The target was a DUF6756 family protein from Deinococcus.

Target sequence: MRAEVQAALREAGLPPGALVPVRVTRYRAVLDRVRDTFTTGSRWTGHQRPLWTARKGHLVSAQVADGPSTVALLIPGPDAVWLLLEDWAGTKAEGRHWVFEGEARAAAAVLGQLFHVEYAVVARDCSWLLCENHHGVMTAVGDVMKERFQALLAQSVAGLAAPPQGGRVS

Starting nanobody, numbered sequentially along the chain: EVQLVESGGGLVQAGGSLGLSCSASGLLVEVRPMGWYRQAPGKQREFVARITVGGGTKYADTVKGRFTISRDNAKNTVYLQMNSLKPEDTAVYYCSSPRGRGENYWGQGTLVTVSS

All structures and outcomes here were predicted by a structure model, and none was checked by experiment.

Trial 1 made the swap G54->N in the binder's CDR2, where the glycine had formed a backbone-to-backbone hydrogen bond with target A12. The variant was expected to be a weaker binder than the starting design, which served as the reference (the best design so far). It had no reliable pose, but a side chain may have crowded this close approach of the two backbones.

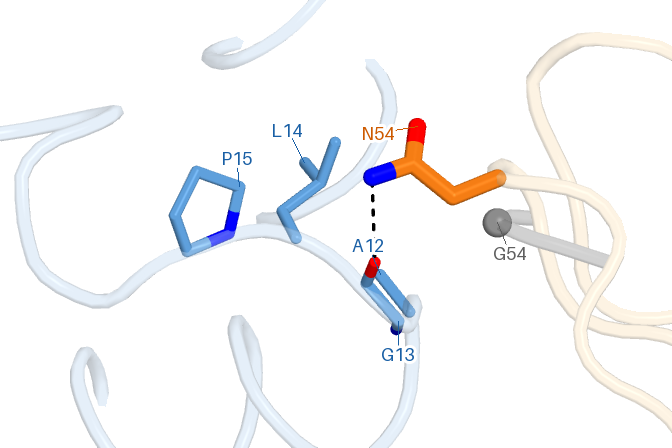
G54->N beside target A12, G13, L14 and P15, with the old residue in gray, the new one in orange and the target's residues in blue. These views use one predicted model apiece and draw its polar contacts as dashes; the text counts only contacts that most of the models share.

Trial 2 tested P98->K in CDR3, where the proline had rested against target F115. Predicted binding was about the same as for the reference. The lysine also lay against F115, so its aliphatic stretch probably stood in for the proline ring.

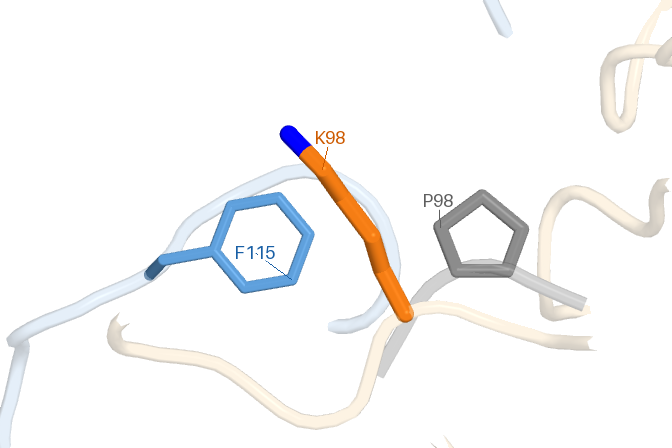
P98->K beside target F115.

Trial 3 combined E30->S, T52->H and G100->E, one in each CDR. E30 had formed a salt bridge with target R105, T52 had packed against target A12, and G100 had grazed target F115. A much weaker binder was expected. The model could not place it with confidence; losing the salt bridge was a plausible cause, though the swaps could not be separated.

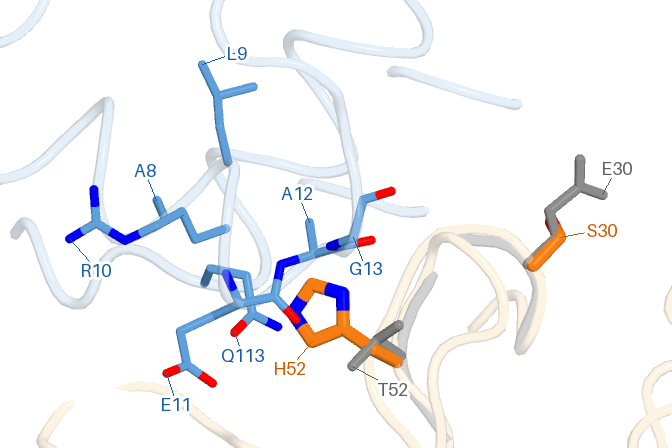
T52->H and E30->S laid onto the reference pose, with target A8 through G13 and Q113.

Trial 4 made V31->T and P33->F in CDR1 and Y105->R in CDR3. V31 had sat against target S69 and A72, P33 had brushed target G112 and Q113, and Y105 had hydrogen-bonded to target D66. This design was expected to be a far weaker binder. No dependable pose emerged, and the added polarity, bulk or charge could each have been responsible.

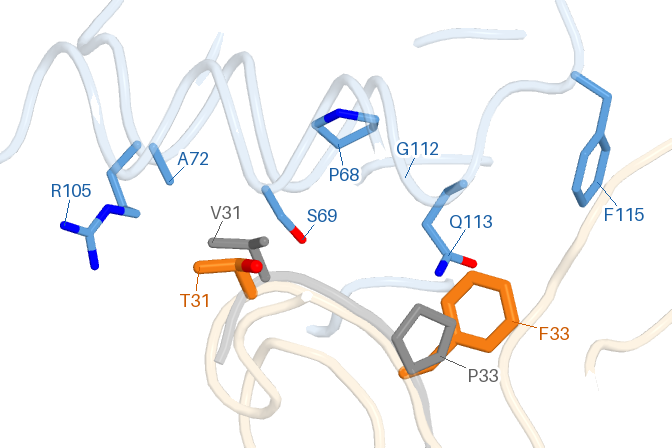
V31->T and P33->F laid onto the reference pose, near target S69, A72, G112 and Q113.

Trial 5 tried G54->I at the glycine whose backbone bonded to target A12. The prediction was for a weaker binder, with no trustworthy pose. Polar and nonpolar replacements had now both cost something, suggesting that the starting arrangement favored glycine's small size or flexibility.

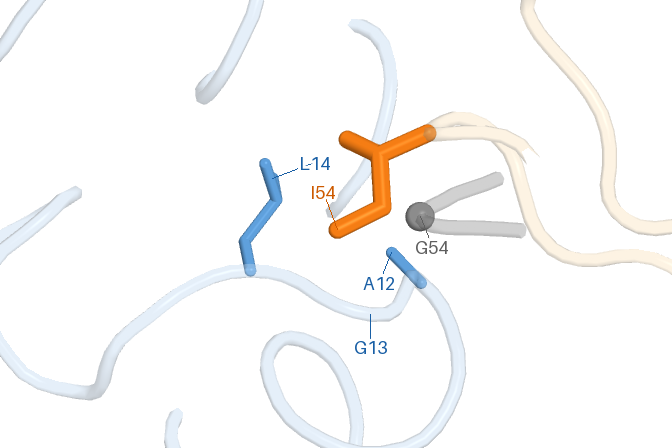
G54->I beside target A12, G13 and L14.

Trial 6 made R32->Y in CDR1. The arginine had formed a salt bridge with target D66, and had lain against target G112 while hydrogen-bonding to its backbone. The variant was expected to be a much weaker binder. Its placement was uncertain, but a rigid, neutral tyrosine probably could not replace arginine's charge and flexible reach.

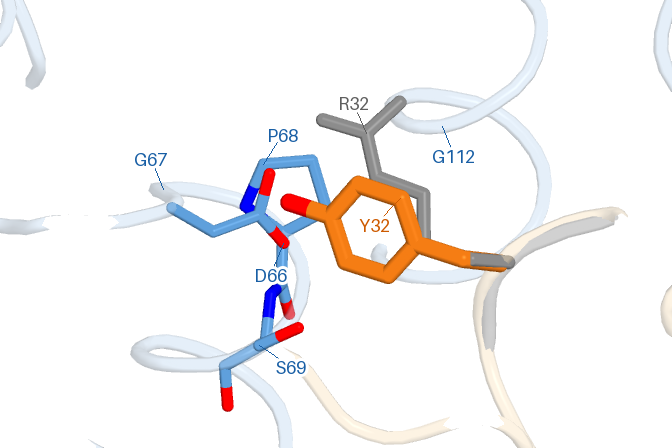
R32->Y laid onto the reference pose, near target D66, P68 and G112.

Trial 7 combined G26->F and V31->I in CDR1 with G54->N. G26 had only skimmed target A65, D66 and G159 through A161; V31 had contacted target S69 and A72, and G54 the backbone of target A12. The result was expected to be a far stronger binder and became the reference, carrying all three swaps forward.

In a shifted pose, F26 packed against target A65 and A162, I31 reached target P68, A72, A108 and A109, and N54 made only glancing contacts. Binder E30 gained a backbone hydrogen bond to target R105, while binder P33 and V53 gained packing against target A12 and L14, respectively. Target D66 lost its salt bridge to R32 and its hydrogen bond to Y105. Better coverage of nonpolar surface probably outweighed those losses, although this trial isolated no single swap.

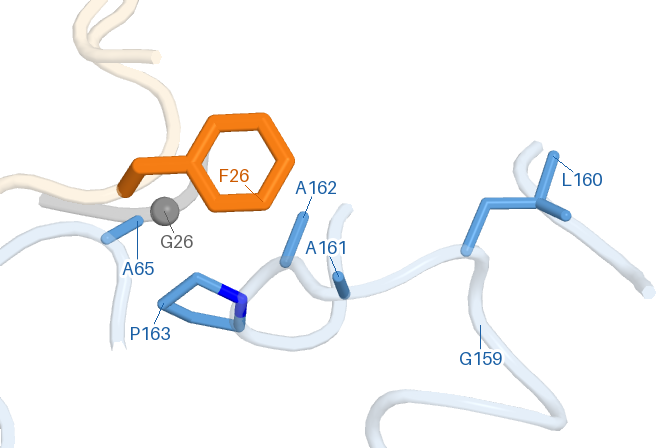
G26->F beside target A65 and G159 through P163.

Trial 8 made F26->L, V53->W and R101->W. F26 had covered target A65 and A162, and R101 in CDR3 had leaned on target F115. V53 in CDR2 had packed against target A12 and L14, with backbone hydrogen bonds to target A12 and R105. A far weaker binder was expected, and no pose was convincing. Either tryptophan may have been too bulky, or leucine a poor substitute for the ring.

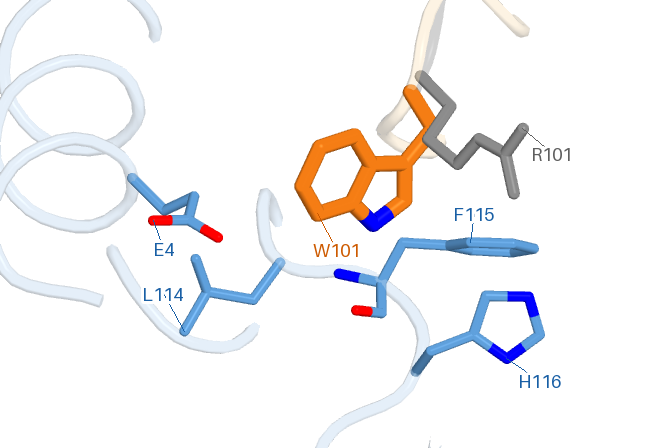
R101->W laid onto the reference pose, near target E4, L114, F115 and H116.

Trial 9 tested T52->Y in CDR2, where the threonine now lay against target G13. This variant was expected to be a stronger binder and took over as the reference. Y52 spanned target E11, A12 and G13, probably because the small alanine and glycine left an open surface on which a broad ring could rest.

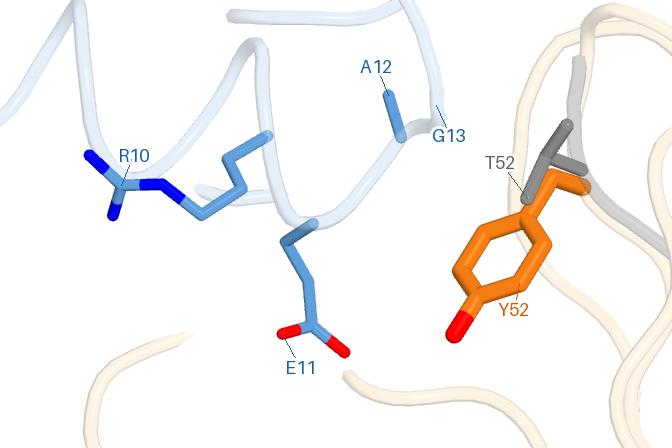
T52->Y beside target R10, E11, A12 and G13.

Trial 10 applied P98->K to the new reference, in which the proline packed against target E11 and made a backbone hydrogen bond to target Q113. The swap was expected to give a much weaker binder, and the pose was unresolved. The same swap had been neutral in trial 2, so proline's compact shape and fixed backbone seemed to matter more among these new neighbors.

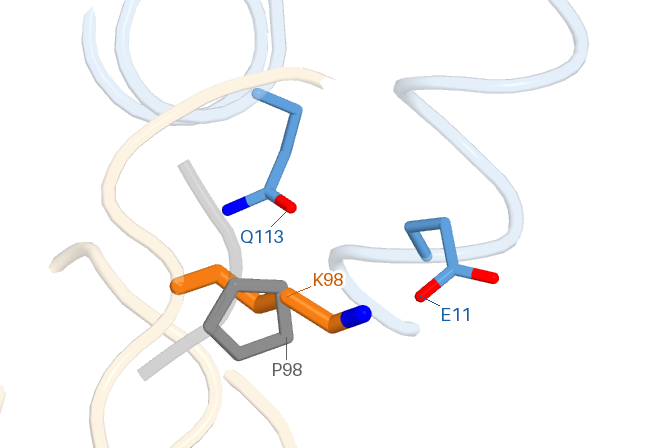
P98->K beside target E11 and Q113.

Trial 11 joined F26->G, P98->K and E103->D. F26 had been resting on target A65 and P163, P98 had met target E11 and Q113, and E103 in CDR3 had grazed target F115. The design was expected to be a weaker binder.

The pose moved: G26 formed a backbone-to-backbone hydrogen bond with target A158, D103 had no lasting contact, and K98 and R32 formed salt bridges with target E11 and D66, respectively. That rearrangement may have accommodated the lysine, which would explain a smaller loss than with P98->K alone.

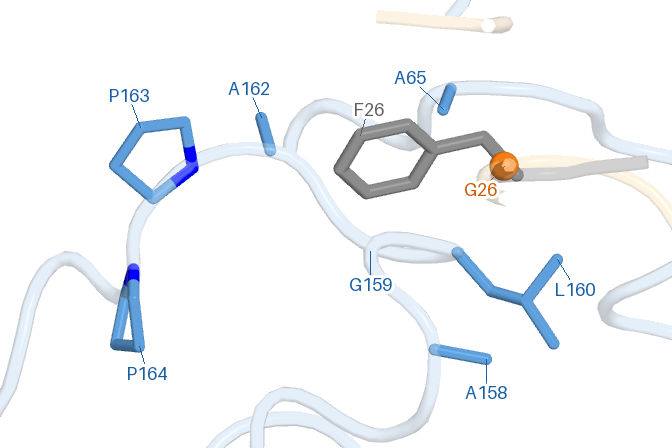
F26->G beside target A65, A158, A162 and P163.

Trial 12 made F26->G, R32->Y and P98->K. F26 had touched target A65 and P163, R32 had hydrogen-bonded to the backbone of target G112, and P98 had engaged target E11 and Q113. Here a far weaker binder was expected, with no reliable pose. Unlike the arginine in trial 11, tyrosine could not form a salt bridge with target D66, which may have deepened the loss.

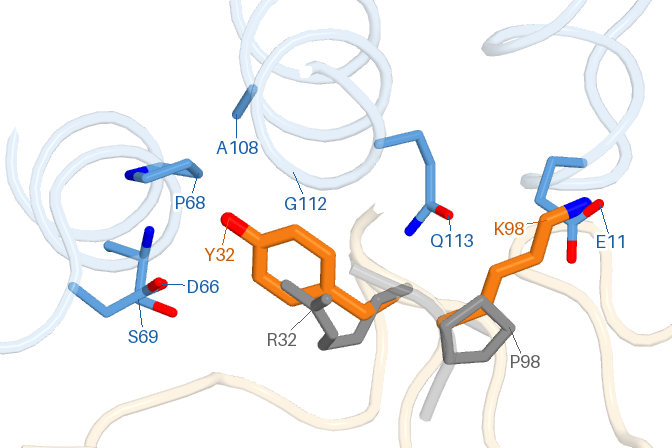
P98->K and R32->Y laid onto the reference pose, near target E11, D66, G112 and Q113.

Trial 13 paired F26->G and R32->Y with P98->R, replacing the same residues that had contacted target A65, P163, G112, E11 and Q113. It too was expected to be a much weaker binder. The model settled on no clear placement, and offering a different positive side chain at 98 evidently did not rescue the combination.

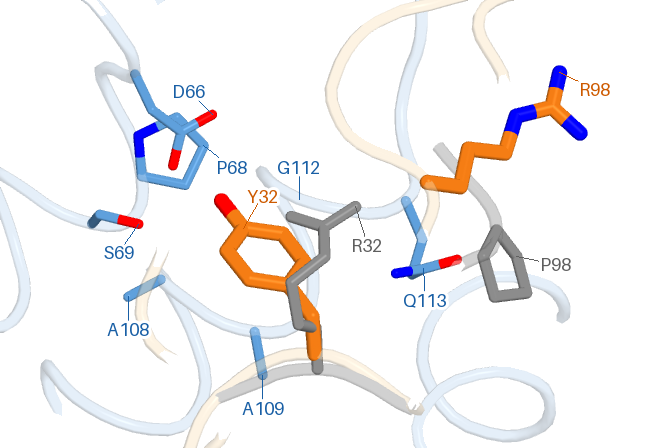
P98->R and R32->Y laid onto the reference pose, near target D66, G112 and Q113.

Trial 14 isolated E103->D, at a residue that had only brushed target F115. The variant was expected to be neither a clearly stronger nor a clearly weaker binder, so the reference stayed. The pose shifted and D103 held no steady contact. Shortening a peripheral side chain while keeping its charge probably gave up little.

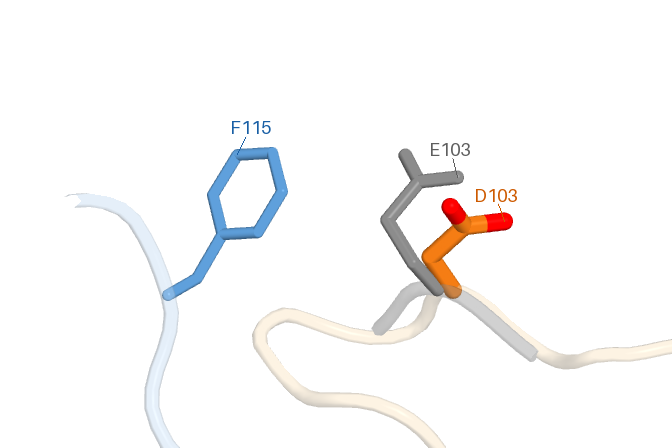
E103->D beside target F115.

Trial 15 tested F26->G alone, removing the ring that had lain on target A65 and P163. A weaker binder was expected. G26 bonded to the backbone of target A158, and binder R32 regained its salt bridge with target D66 and its packing against target G112. These contacts apparently did not repay the lost nonpolar packing, which supported a contribution from F26 itself.

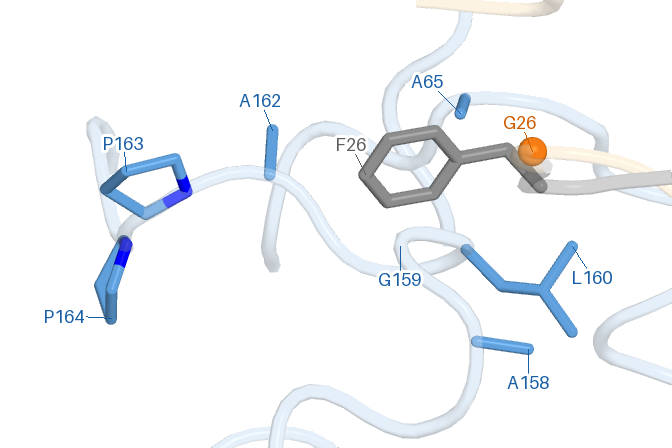
F26->G with target A65, A158, L160 and P163.

Trial 16 tried F26->V at the same contact with target A65 and P163. This was expected to be a far weaker binder. V26 moved onto target S69 as the pose shifted. Binder V2 met target A65, and binder L27 gained a backbone hydrogen bond to target S69 and packing against target A72. Binder L28 lost its hydrogen bond to target S69 and its packing against S69 and L73. Valine may have fared worse than glycine because it drew CDR1 out of register.

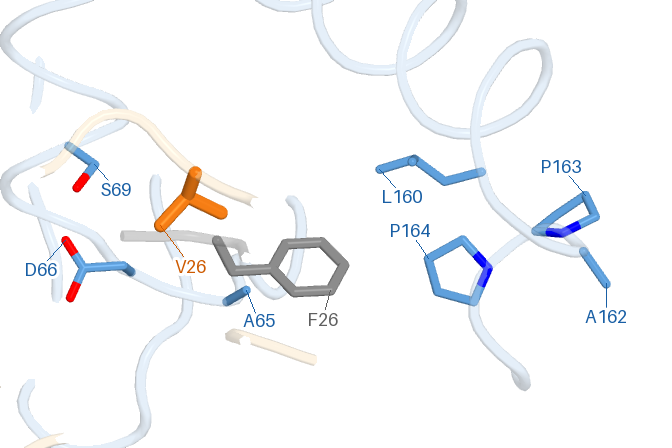
F26->V beside target A65, D66, S69 and P163.

Trial 17 made Y52->H, where the tyrosine had stretched across target E11, A12 and G13. The prediction was for a much weaker binder. With no dependable pose, the reason was uncertain, but the smaller, more polar ring may have suited this surface poorly. Size alone was an unlikely explanation, since threonine had supported a pose here.

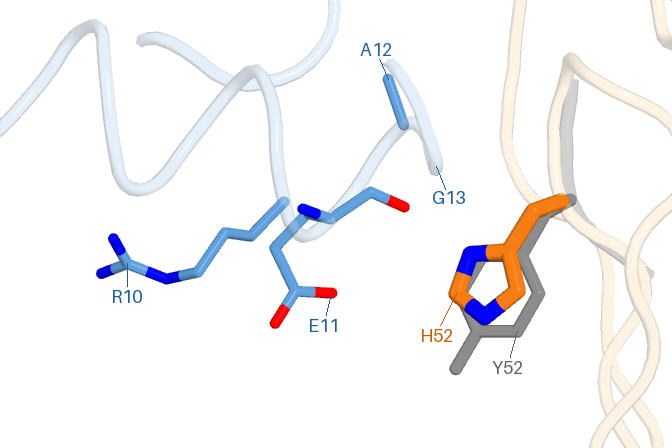
Y52->H beside target R10, E11, A12 and G13.

Trial 18 tested V53->A. The valine had packed against target A12 and L14 and shared a backbone hydrogen bond with A12. The variant was expected to be a far weaker binder. A53 only skimmed target E11 and A12 in a shifted pose, and binder P33 and Y52 both lost their packing against A12. Valine's branched side chain probably helped seat these residues as well.

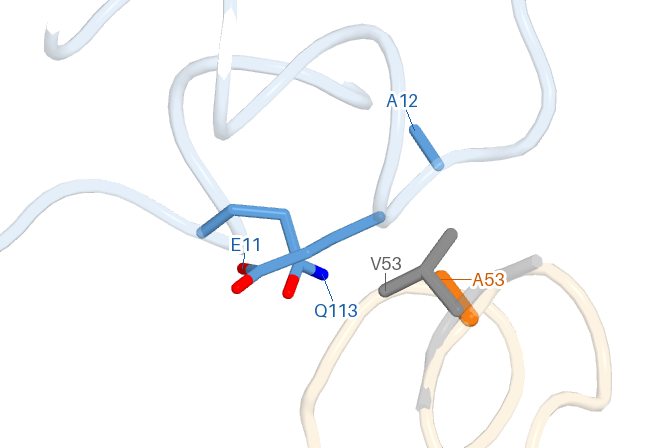
V53->A with the old binder laid onto the new pose, near target E11, A12 and Q113.

The best design overall came from trial 9 and carried G26->F, V31->I, T52->Y and G54->N. It was expected to be a far stronger binder than the start, and its interface was modelled with confidence.

Final sequence: EVQLVESGGGLVQAGGSLGLSCSASFLLVEIRPMGWYRQAPGKQREFVARIYVNGGTKYADTVKGRFTISRDNAKNTVYLQMNSLKPEDTAVYYCSSPRGRGENYWGQGTLVTVSS

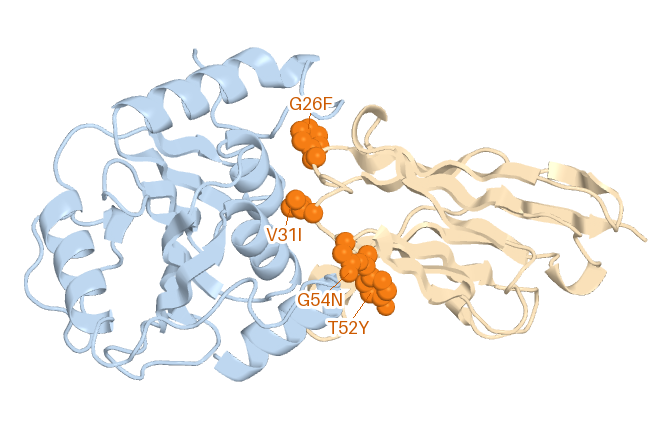
The final complex, with the target in pale blue, the binder in pale orange and the side chains that differ from the start as orange spheres.

The predictions favored a largely nonpolar CDR1: phenylalanine at 26 against target A65 and P163, leucine at 28 against target S69 and L73, and isoleucine at 31 against target P68, A72 and A108. Polar support came from E30, paired with target R105, and from R32, bonded to the backbone of target G112. Of these positions, only 26 and 32 were tested singly.

In CDR2, they favored a broad tyrosine ring at 52 over target E11 through G13, and a branched valine at 53 against target A12 and L14. N54 hydrogen-bonded to the backbone of target G13, but its own benefit was never shown. In CDR3, the favored pose held P98 against target E11 and Q113 and R101 against target F115, while 103 accepted either acidic residue.

The predictions argued against glycine or valine at 26, tyrosine at 32, histidine at 52 and alanine at 53. They also disfavored asparagine or isoleucine at 54 as lone swaps in the starting design, and lysine at 98 once the proline sat against target E11 and Q113.